Fitting a nanobody to a DUF4279 domain

The site on this DUF4279 domain-containing protein from Bacillota posed a mixed chemical problem. Its strands placed hydrophobic side chains among charged ones, while its loops offered polar groups and exposed backbone. A binder had to cover the greasy patches without burying polar atoms unpaired.

Target sequence: MDNTNVLVDFRIIGDNYNIQEITDILLIKPSRYWKSGDDILQTGRKYDCTEWIFSTGYEETLDISTQIKKIKSIFLEKSNQLVSLREKYNLKYCIEIVIKIENNAVPAIYLDSEIINFAAIIGATFDFDTYINF

Starting nanobody sequence: QVQLVESGGGLVQPGGSLRLSCAASRSSFSLLDFGWYRQAPGKERESVASHERKGKTYYADSVKGRFTISRDNAKNTVYLQMNSLKPEDTAVYYCTTHDYFSQEVSWGQGTQVTVSS

Here is the predicted structure of the unmutated complex.
């Protein structure tokens, strides 16, 4: 039987920007990426934007903070680079929190002041994607 | 991996209707992108319709207006309603999934649809 698990993605979203430059400046290898015009798997559609994505992968937890901590440890020190890249390419940043709820076990949802301030500095949004399995 | 079981195929006359079902065996159904593909003998497999996790749908031009994809998250099932069937729709129809976050892909074993008078 599966248990509630949480994944956090840091998404860098924009038009036709240079994926390799992002990787080179941040010194962080993306978990996945696509370019505008690439095929969206299994759908017959194409992406209409470019994204660079770092993912924590799924982890069983009842506290989203355990996954957000991984994002903080990697990206907090990159604030200046992220601000510069945003201005250069007119990027949007998104911290996407994916919650797969099993057995009605809803995790604690807590954002500390450190991640909130980081998101504000770089202009990132939070996006909560909650999926309930019955 | 998600296990997928298609059903609802069969023999039907031109102008008839069929509803295909694809039941998923495991959790996290609502986060998956689903697609229906088909393959006629001697042809390449082609996309027919898809239903993304956030609700966007796609239809191939050849079926637009005749086919409707839908999902029922409570039943872990995706459907393909096929109306106004033509002999050209004859193929093995495959259900497939894509997990946007893990990038995992799964395929069903297929169900035969035959449209003939």
């Amino acid at each position: 039987m599966d248990n509630t698990n949480v994944l956090v993605d840091f998404r860098i979203i924009g038009d036709n920007y240079n994926i390799q430059e992002i990787t080179d400046i941040l010194l962080i290898k993306p978990s996945r990426y696509w370019k505008s015009g690439d095929d969206i798997l299994q759908t017959g559609r194409k992406y209409d934007c470019t994204e660079w994505i770092f993912s924590t992968g799924y982890e069983e937890t009842l506290d989203i903070s355990t996954q957000i901590k991984k994002i903080k440890s990697i990206f907090l020190e990159k604030s200046n680079q992220l601000v510069s890249l945003r201005e250069k390419y007119n990027l949007k940043y998104c911290i996407e929190i994916v919650i797969k709820i099993e057995n009605n076990a809803v995790p604690a949802i807590y954002l500390d002041s450190e991640i909130i301030n980081f998101a504000a500095i770089i202009g990132a949004t939070f996006d909560f994607d909650t999926y309930i399995n019955f | 991996q998600v296990q997928l079981v298609e059903s609802g195929g069969g023999l039907v006359q031109p102008g008839g209707s069929l509803r295909l079902s694809c039941a998923a065996s495991r959790s996290s159904f609502s986060l998956l992108d689903f697609g229906w593909y088909r393959q006629a003998p001697g042809k390449e497999r082609e996309s027919v319709a898809s239903h993304e996790r956030k609700g966007k749908t796609y239809y191939a031009d050849s079926v637009k207006g005749r086919f409707t994809i839908s999902r029922d998250n409570a039943k872990n099932t995706v459907y393909l309603q096929m109306n106004s069937l033509k002999p050209e729709d004859t193929a093995v129809y495959y259900c497939t999934t894509h997990d946007y976050f893990s990038q995992e892909v799964s395929w069903g074993q297929g169900t035969q649809v035959t449209v003939s008078s």

Nothing was measured; every structure and outcome here came from a predictive model. Numbering runs sequentially along each chain, without an antibody scheme, and all substitutions were in the binder.

Initially, the binder's CDR1 loop lay by the target's Lys100, Tyr131 and Asn133. CDR2 formed salt bridges with target residues including Arg45 and Asp129, while CDR3 reached the target's Leu7, Val98, Leu41 and Gln42.

Variant 1. Y100Q left predicted binding essentially unchanged. In CDR3, the tyrosine had rested against the target's Trp34, whereas glutamine made a backbone hydrogen bond to target Arg32. Binder Arg53 also came near the like-charged target Arg11. The aromatic contact appeared dispensable, but the starting design remained the best so far.

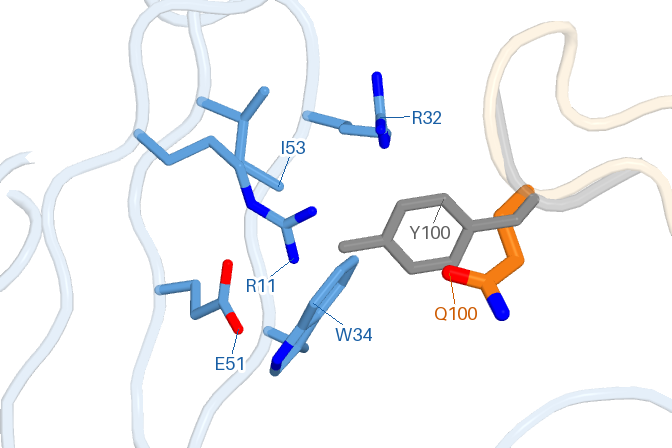
Y100Q near target Arg32 and Trp34, with the old side chain gray, the new one orange and target residues blue. Each close-up shows one of several predicted models, with close polar atoms joined by dashes; the text follows the consensus of the predictions, so the two can differ.

Variant 2. S28R+R53H was predicted to bind far worse and could not be placed reliably. Ser28 in CDR1 had hydrogen-bonded to the target's Lys100 and Asn133, and Arg53 in CDR2 to its Tyr131, besides forming salt bridges with its Glu96 and Asp129. A new positive charge beside lysine, or a shorter, mostly neutral histidine facing the acids, could have been responsible.

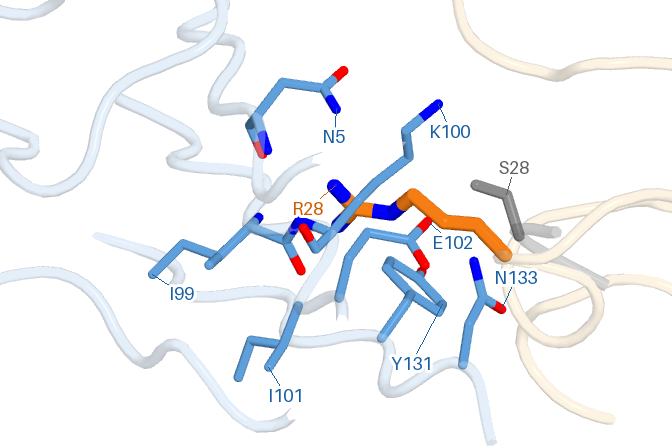
S28R laid onto the earlier pose, near target Lys100, Glu102 and Asn133.

Variant 3. With Y100L, predicted affinity decreased sharply. The tyrosine's contact with target Trp34 gave way to an uncertain binding arrangement. Since glutamine had been tolerated, losing the ring was an insufficient explanation; a branched, purely hydrophobic side chain may have suited this position poorly.

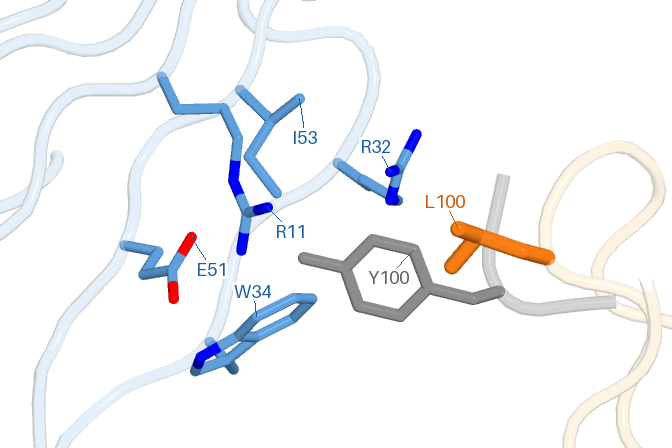
Y100L with target Arg32 and Trp34.

Variant 4. F29L made no appreciable difference to predicted binding and was not kept. This CDR1 phenylalanine had only grazed target Asn133, and leucine made no consistent contact, so the ring seemed to contribute little directly.

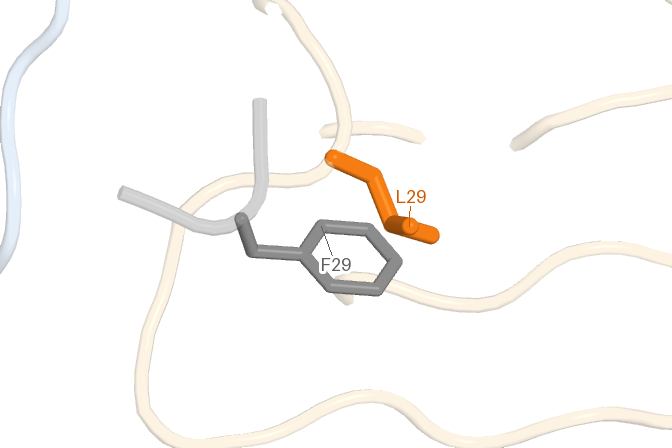
F29L, with no target residue close enough to draw.

Variant 5. Y58S+F101G was predicted to diminish binding greatly, leaving no dependable pose. The binder's Tyr58 in CDR2 had covered target Gly44 and Arg45, while Phe101 in CDR3 had lain against target Leu7 and Val98. Removing both rings probably sacrificed considerable buried surface, though their shares could not be separated.

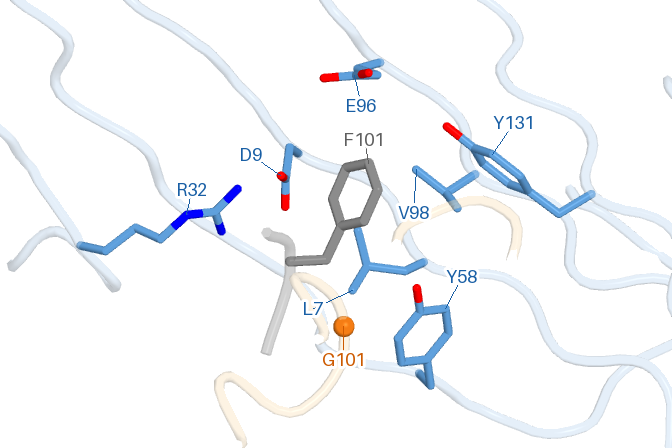
F101G laid onto the earlier pose, near target Leu7, Val98 and Tyr131.

Variant 6. The modelled interaction got weaker with H98Q+F101T, and its geometry became uncertain. His98 in CDR3 had nestled against target Leu41 and Gln42. Threonine was probably too small and polar to replace Phe101 on the hydrophobic strand patch, although the glutamine could also have contributed.

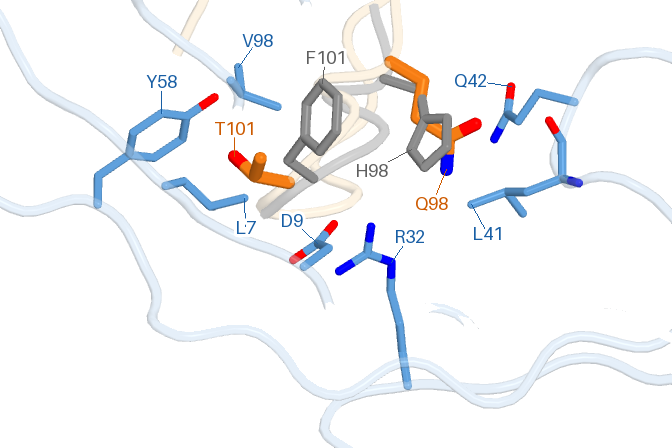
H98Q+F101T with target Leu7, Leu41, Gln42 and Val98.

Variant 7. L31V improved predicted binding and became the best design so far. Like leucine, valine touched target Lys100 and Tyr131, but neighbouring binder Ser30 now hydrogen-bonded to target Asn133 and the backbone of Ile132. The shorter side chain may have let CDR1 settle closer to that strand, outweighing the lost salt bridge between binder Arg53 and target Glu96.

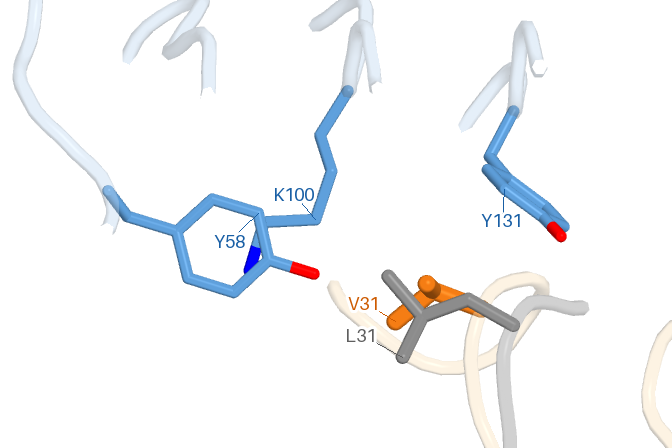
L31V with target Lys100 and Tyr131.

Variant 8. Predicted affinity increased with S27A+S30T, and both substitutions were carried forward alongside Val31. Alanine gave up Ser27's hydrogen bond to target Asp2, threonine preserved Ser30's bonds to target Ile132 and Asn133, and binder Ser28 gained one to target Glu102. Threonine's branching may have steadied the loop, but neither substitution was tested alone.

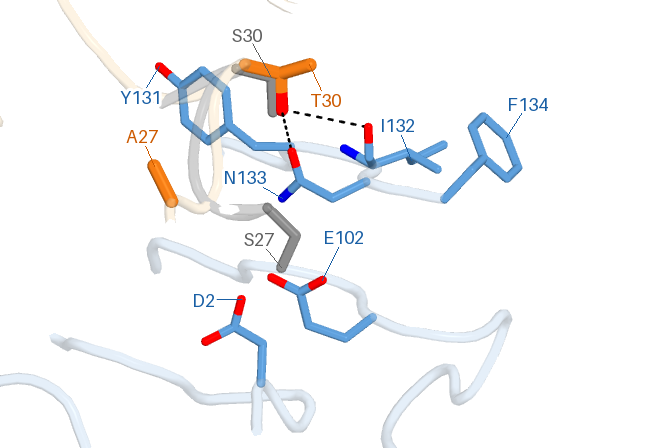
S27A+S30T with target Asp2, Glu102, Ile132 and Asn133.

Variant 9. E52D was predicted to bind about as well as the best design so far and was not adopted. The shorter CDR2 acid kept the salt bridge to target Arg45 while losing close packing with it and Thr43, suggesting that charge mattered more than reach.

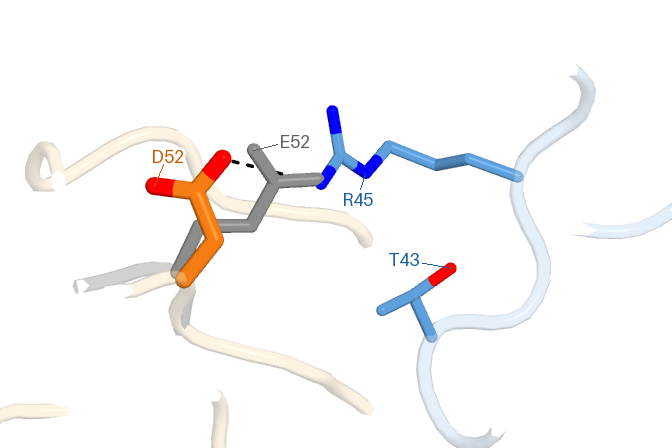
E52D with target Thr43 and Arg45.

Variant 10. For F29G+E52D, predicted binding was severely reduced, and no trustworthy pose emerged. Because E52D alone had been tolerated, suspicion fell on glycine. Phe29 had by now been hydrogen-bonding to target Asn133 through its backbone, and a bulky side chain, whether phenylalanine or leucine, may have held CDR1 in shape.

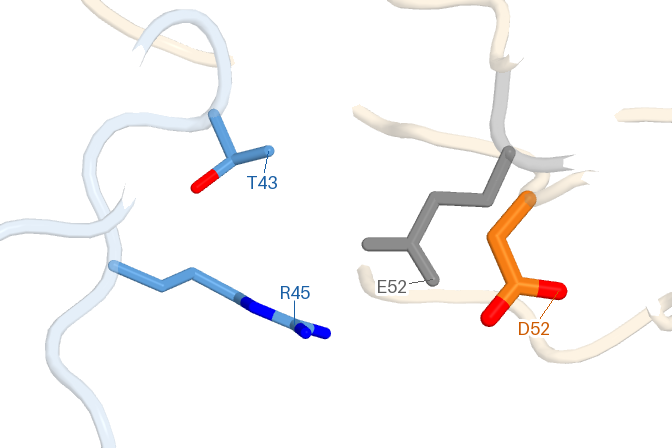
E52D with target Thr43 and Arg45.

Variant 11. S28L+T30V made the modelled interaction much weaker. Leucine still touched target Lys100 and valine met target Tyr131, but the hydrogen bonds from these positions to target Glu102, Ile132 and Asn133 vanished. So did those from binder Phe29, His98 and Asp99. Valine resembles threonine in shape but lacks its hydroxyl, as leucine lacks serine's, so this edge probably needed polar partners.

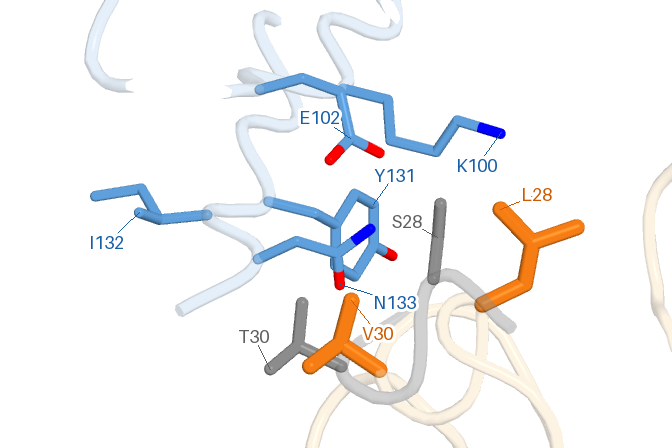
S28L+T30V with target Lys100, Glu102, Ile132 and Asn133.

Variant 12. R53I+S102L was predicted to bind much worse, with its placement unresolved. Arg53 had lain along target Tyr131 and hydrogen-bonded to it, which an isoleucine side chain cannot do. Ser102 in CDR3 had sat against the target's Tyr58, where leucine may have been too bulky.

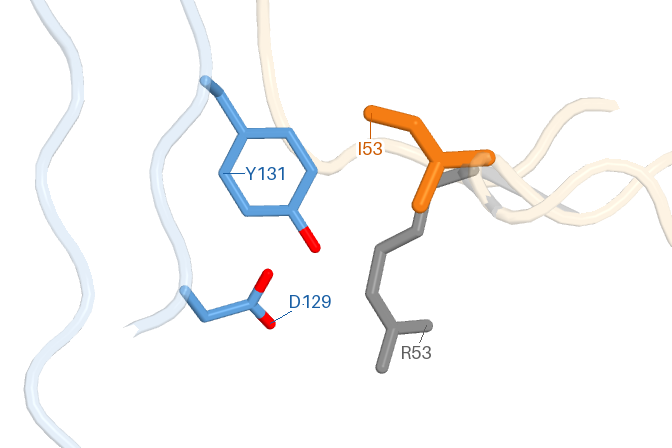
R53I laid onto the earlier pose, near target Asp129 and Tyr131.

Variant 13. Predicted affinity fell steeply with S50Q+V105H, and the model found no convincing complex. Ser50 in CDR2 had hydrogen-bonded to the backbone of target Thr43, and Val105 in CDR3 had abutted target Gln42. Either larger replacement could have crowded this loop.

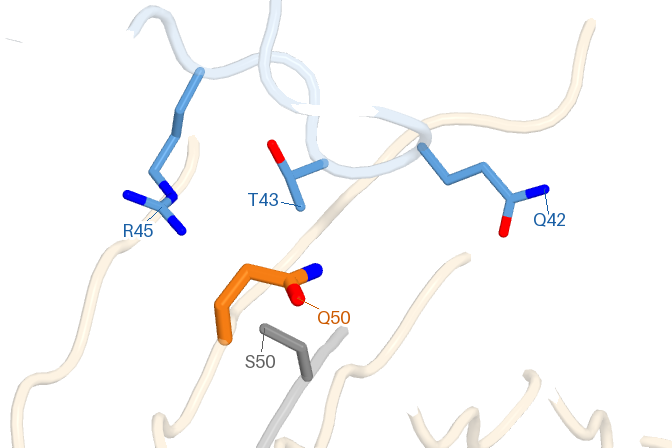
S50Q with target Gln42, Thr43 and Arg45.

Variant 14. H98V+Y100Q was predicted to boost binding and became the best design so far. Valine kept His98's packing against target Leu41 and Gln42 but lost its hydrogen bond to the Leu41 backbone. Gln100 supplied that bond instead, giving up tyrosine's contacts with target Arg32 and Trp34, and binder Gln103 gained contact with Leu41. Y100Q alone had been neutral in the starting design, so the pair may have worked by dividing packing and hydrogen bonding between them.

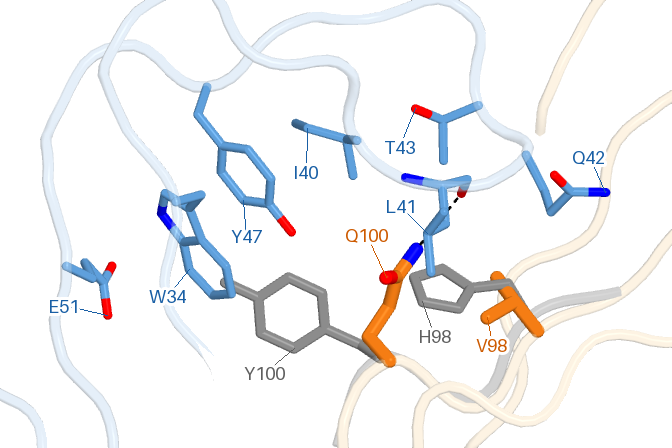
H98V+Y100Q with target Trp34, Leu41 and Gln42.

Variant 15. Predicted binding held steady with Y58N, which was not retained. Asparagine stayed against target Arg45 but lost tyrosine's contact with Gly44. This ring thus seemed expendable, hinting that losing Phe101 had mattered more in variant 5.

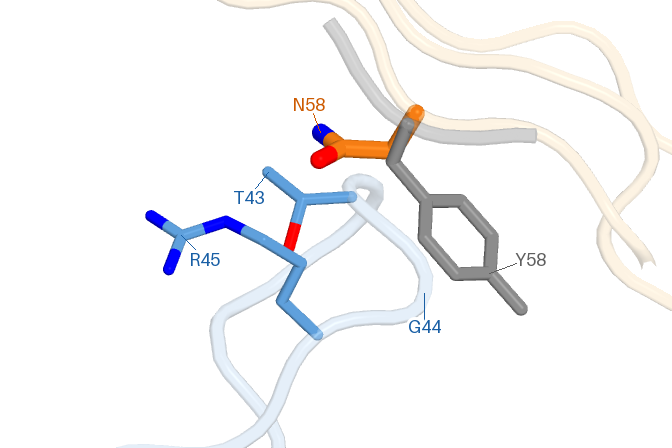
Y58N with target Gly44 and Arg45.

Variant 16. T30S+Q100I greatly reduced predicted binding and left the pose in doubt. Serine had earlier made the same hydrogen bonds as Thr30 to target Ile132 and Asn133, making isoleucine the likelier cause. Its side chain could not replace Gln100's bond to the target's Leu41 backbone, and it resembled the poorly tolerated leucine of variant 3.

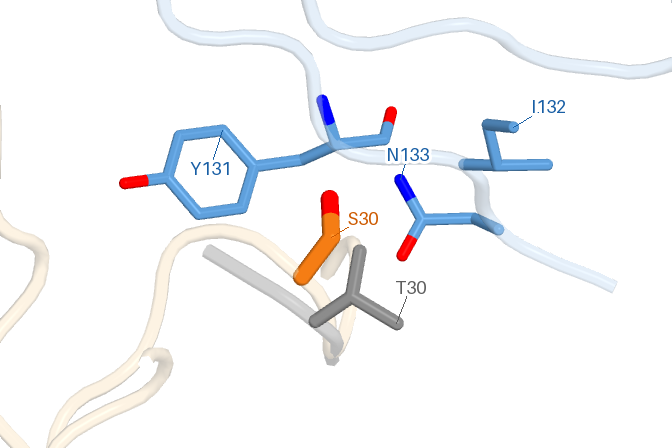
T30S laid onto the earlier pose, near target Tyr131, Ile132 and Asn133.

Variant 17. With F34S, the modelled interaction got far weaker. Both side chains merely brushed target Gln42, so direct contact did not explain it. Binder Ser28, Phe29 and Thr30 lost hydrogen bonds to target Glu102, Asn133 and Ile132, respectively, while new salt bridges to target Glu96 and Lys100 failed to compensate. Phe34 may have supported CDR1 from within the nanobody.

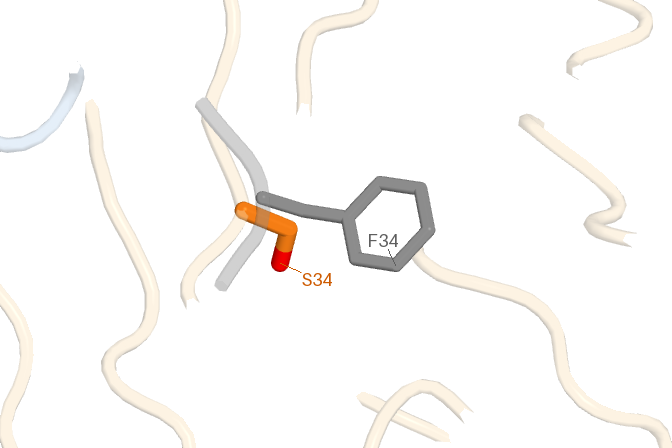
F34S, with no target residue close enough to draw.

The best design overall was variant 14, carrying S27A+S30T+L31V+H98V+Y100Q. It was predicted to bind far better than the start, with a confidently modelled interface.

Final sequence: QVQLVESGGGLVQPGGSLRLSCAASRASFTVLDFGWYRQAPGKERESVASHERKGKTYYADSVKGRFTISRDNAKNTVYLQMNSLKPEDTAVYYCTTVDQFSQEVSWGQGTQVTVSS

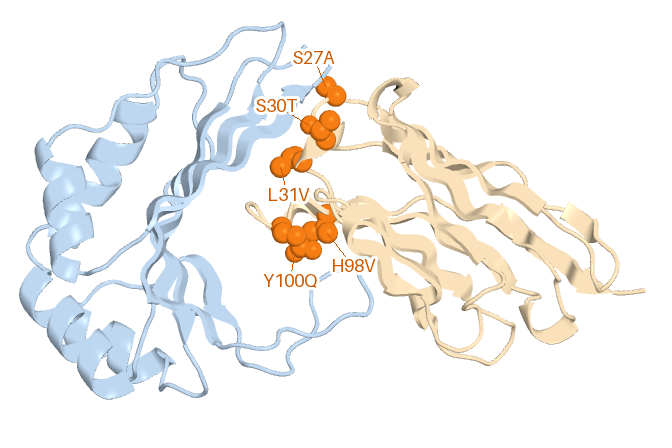
The final complex, with the target pale blue, the binder pale orange and side chains differing from the start as orange spheres.

The predictions favored a CDR1 fitted closely to the target's Tyr131 to Asn133 strand: small hydroxyl side chains at binder positions 28 and 30, a compact valine at 31, and bulky hydrophobic support at 29 and 34. Around the target's Leu41 to Arg45 loop, they favored binder Val98 paired with Gln100, small residues at 50 and 105, and an acid at 52. Binder Phe101 covered the hydrophobic strand patch, while Arg53 and Lys54 met target Tyr131 and Asp129. Much of this evidence came from paired substitutions, so individual preferences remained inferences. The changes to avoid, by these predictions, were replacing polar contacts with aliphatic side chains, enlarging residues beside the target loop, shrinking Phe101, and stripping away side chains that appeared to hold CDR1 in shape.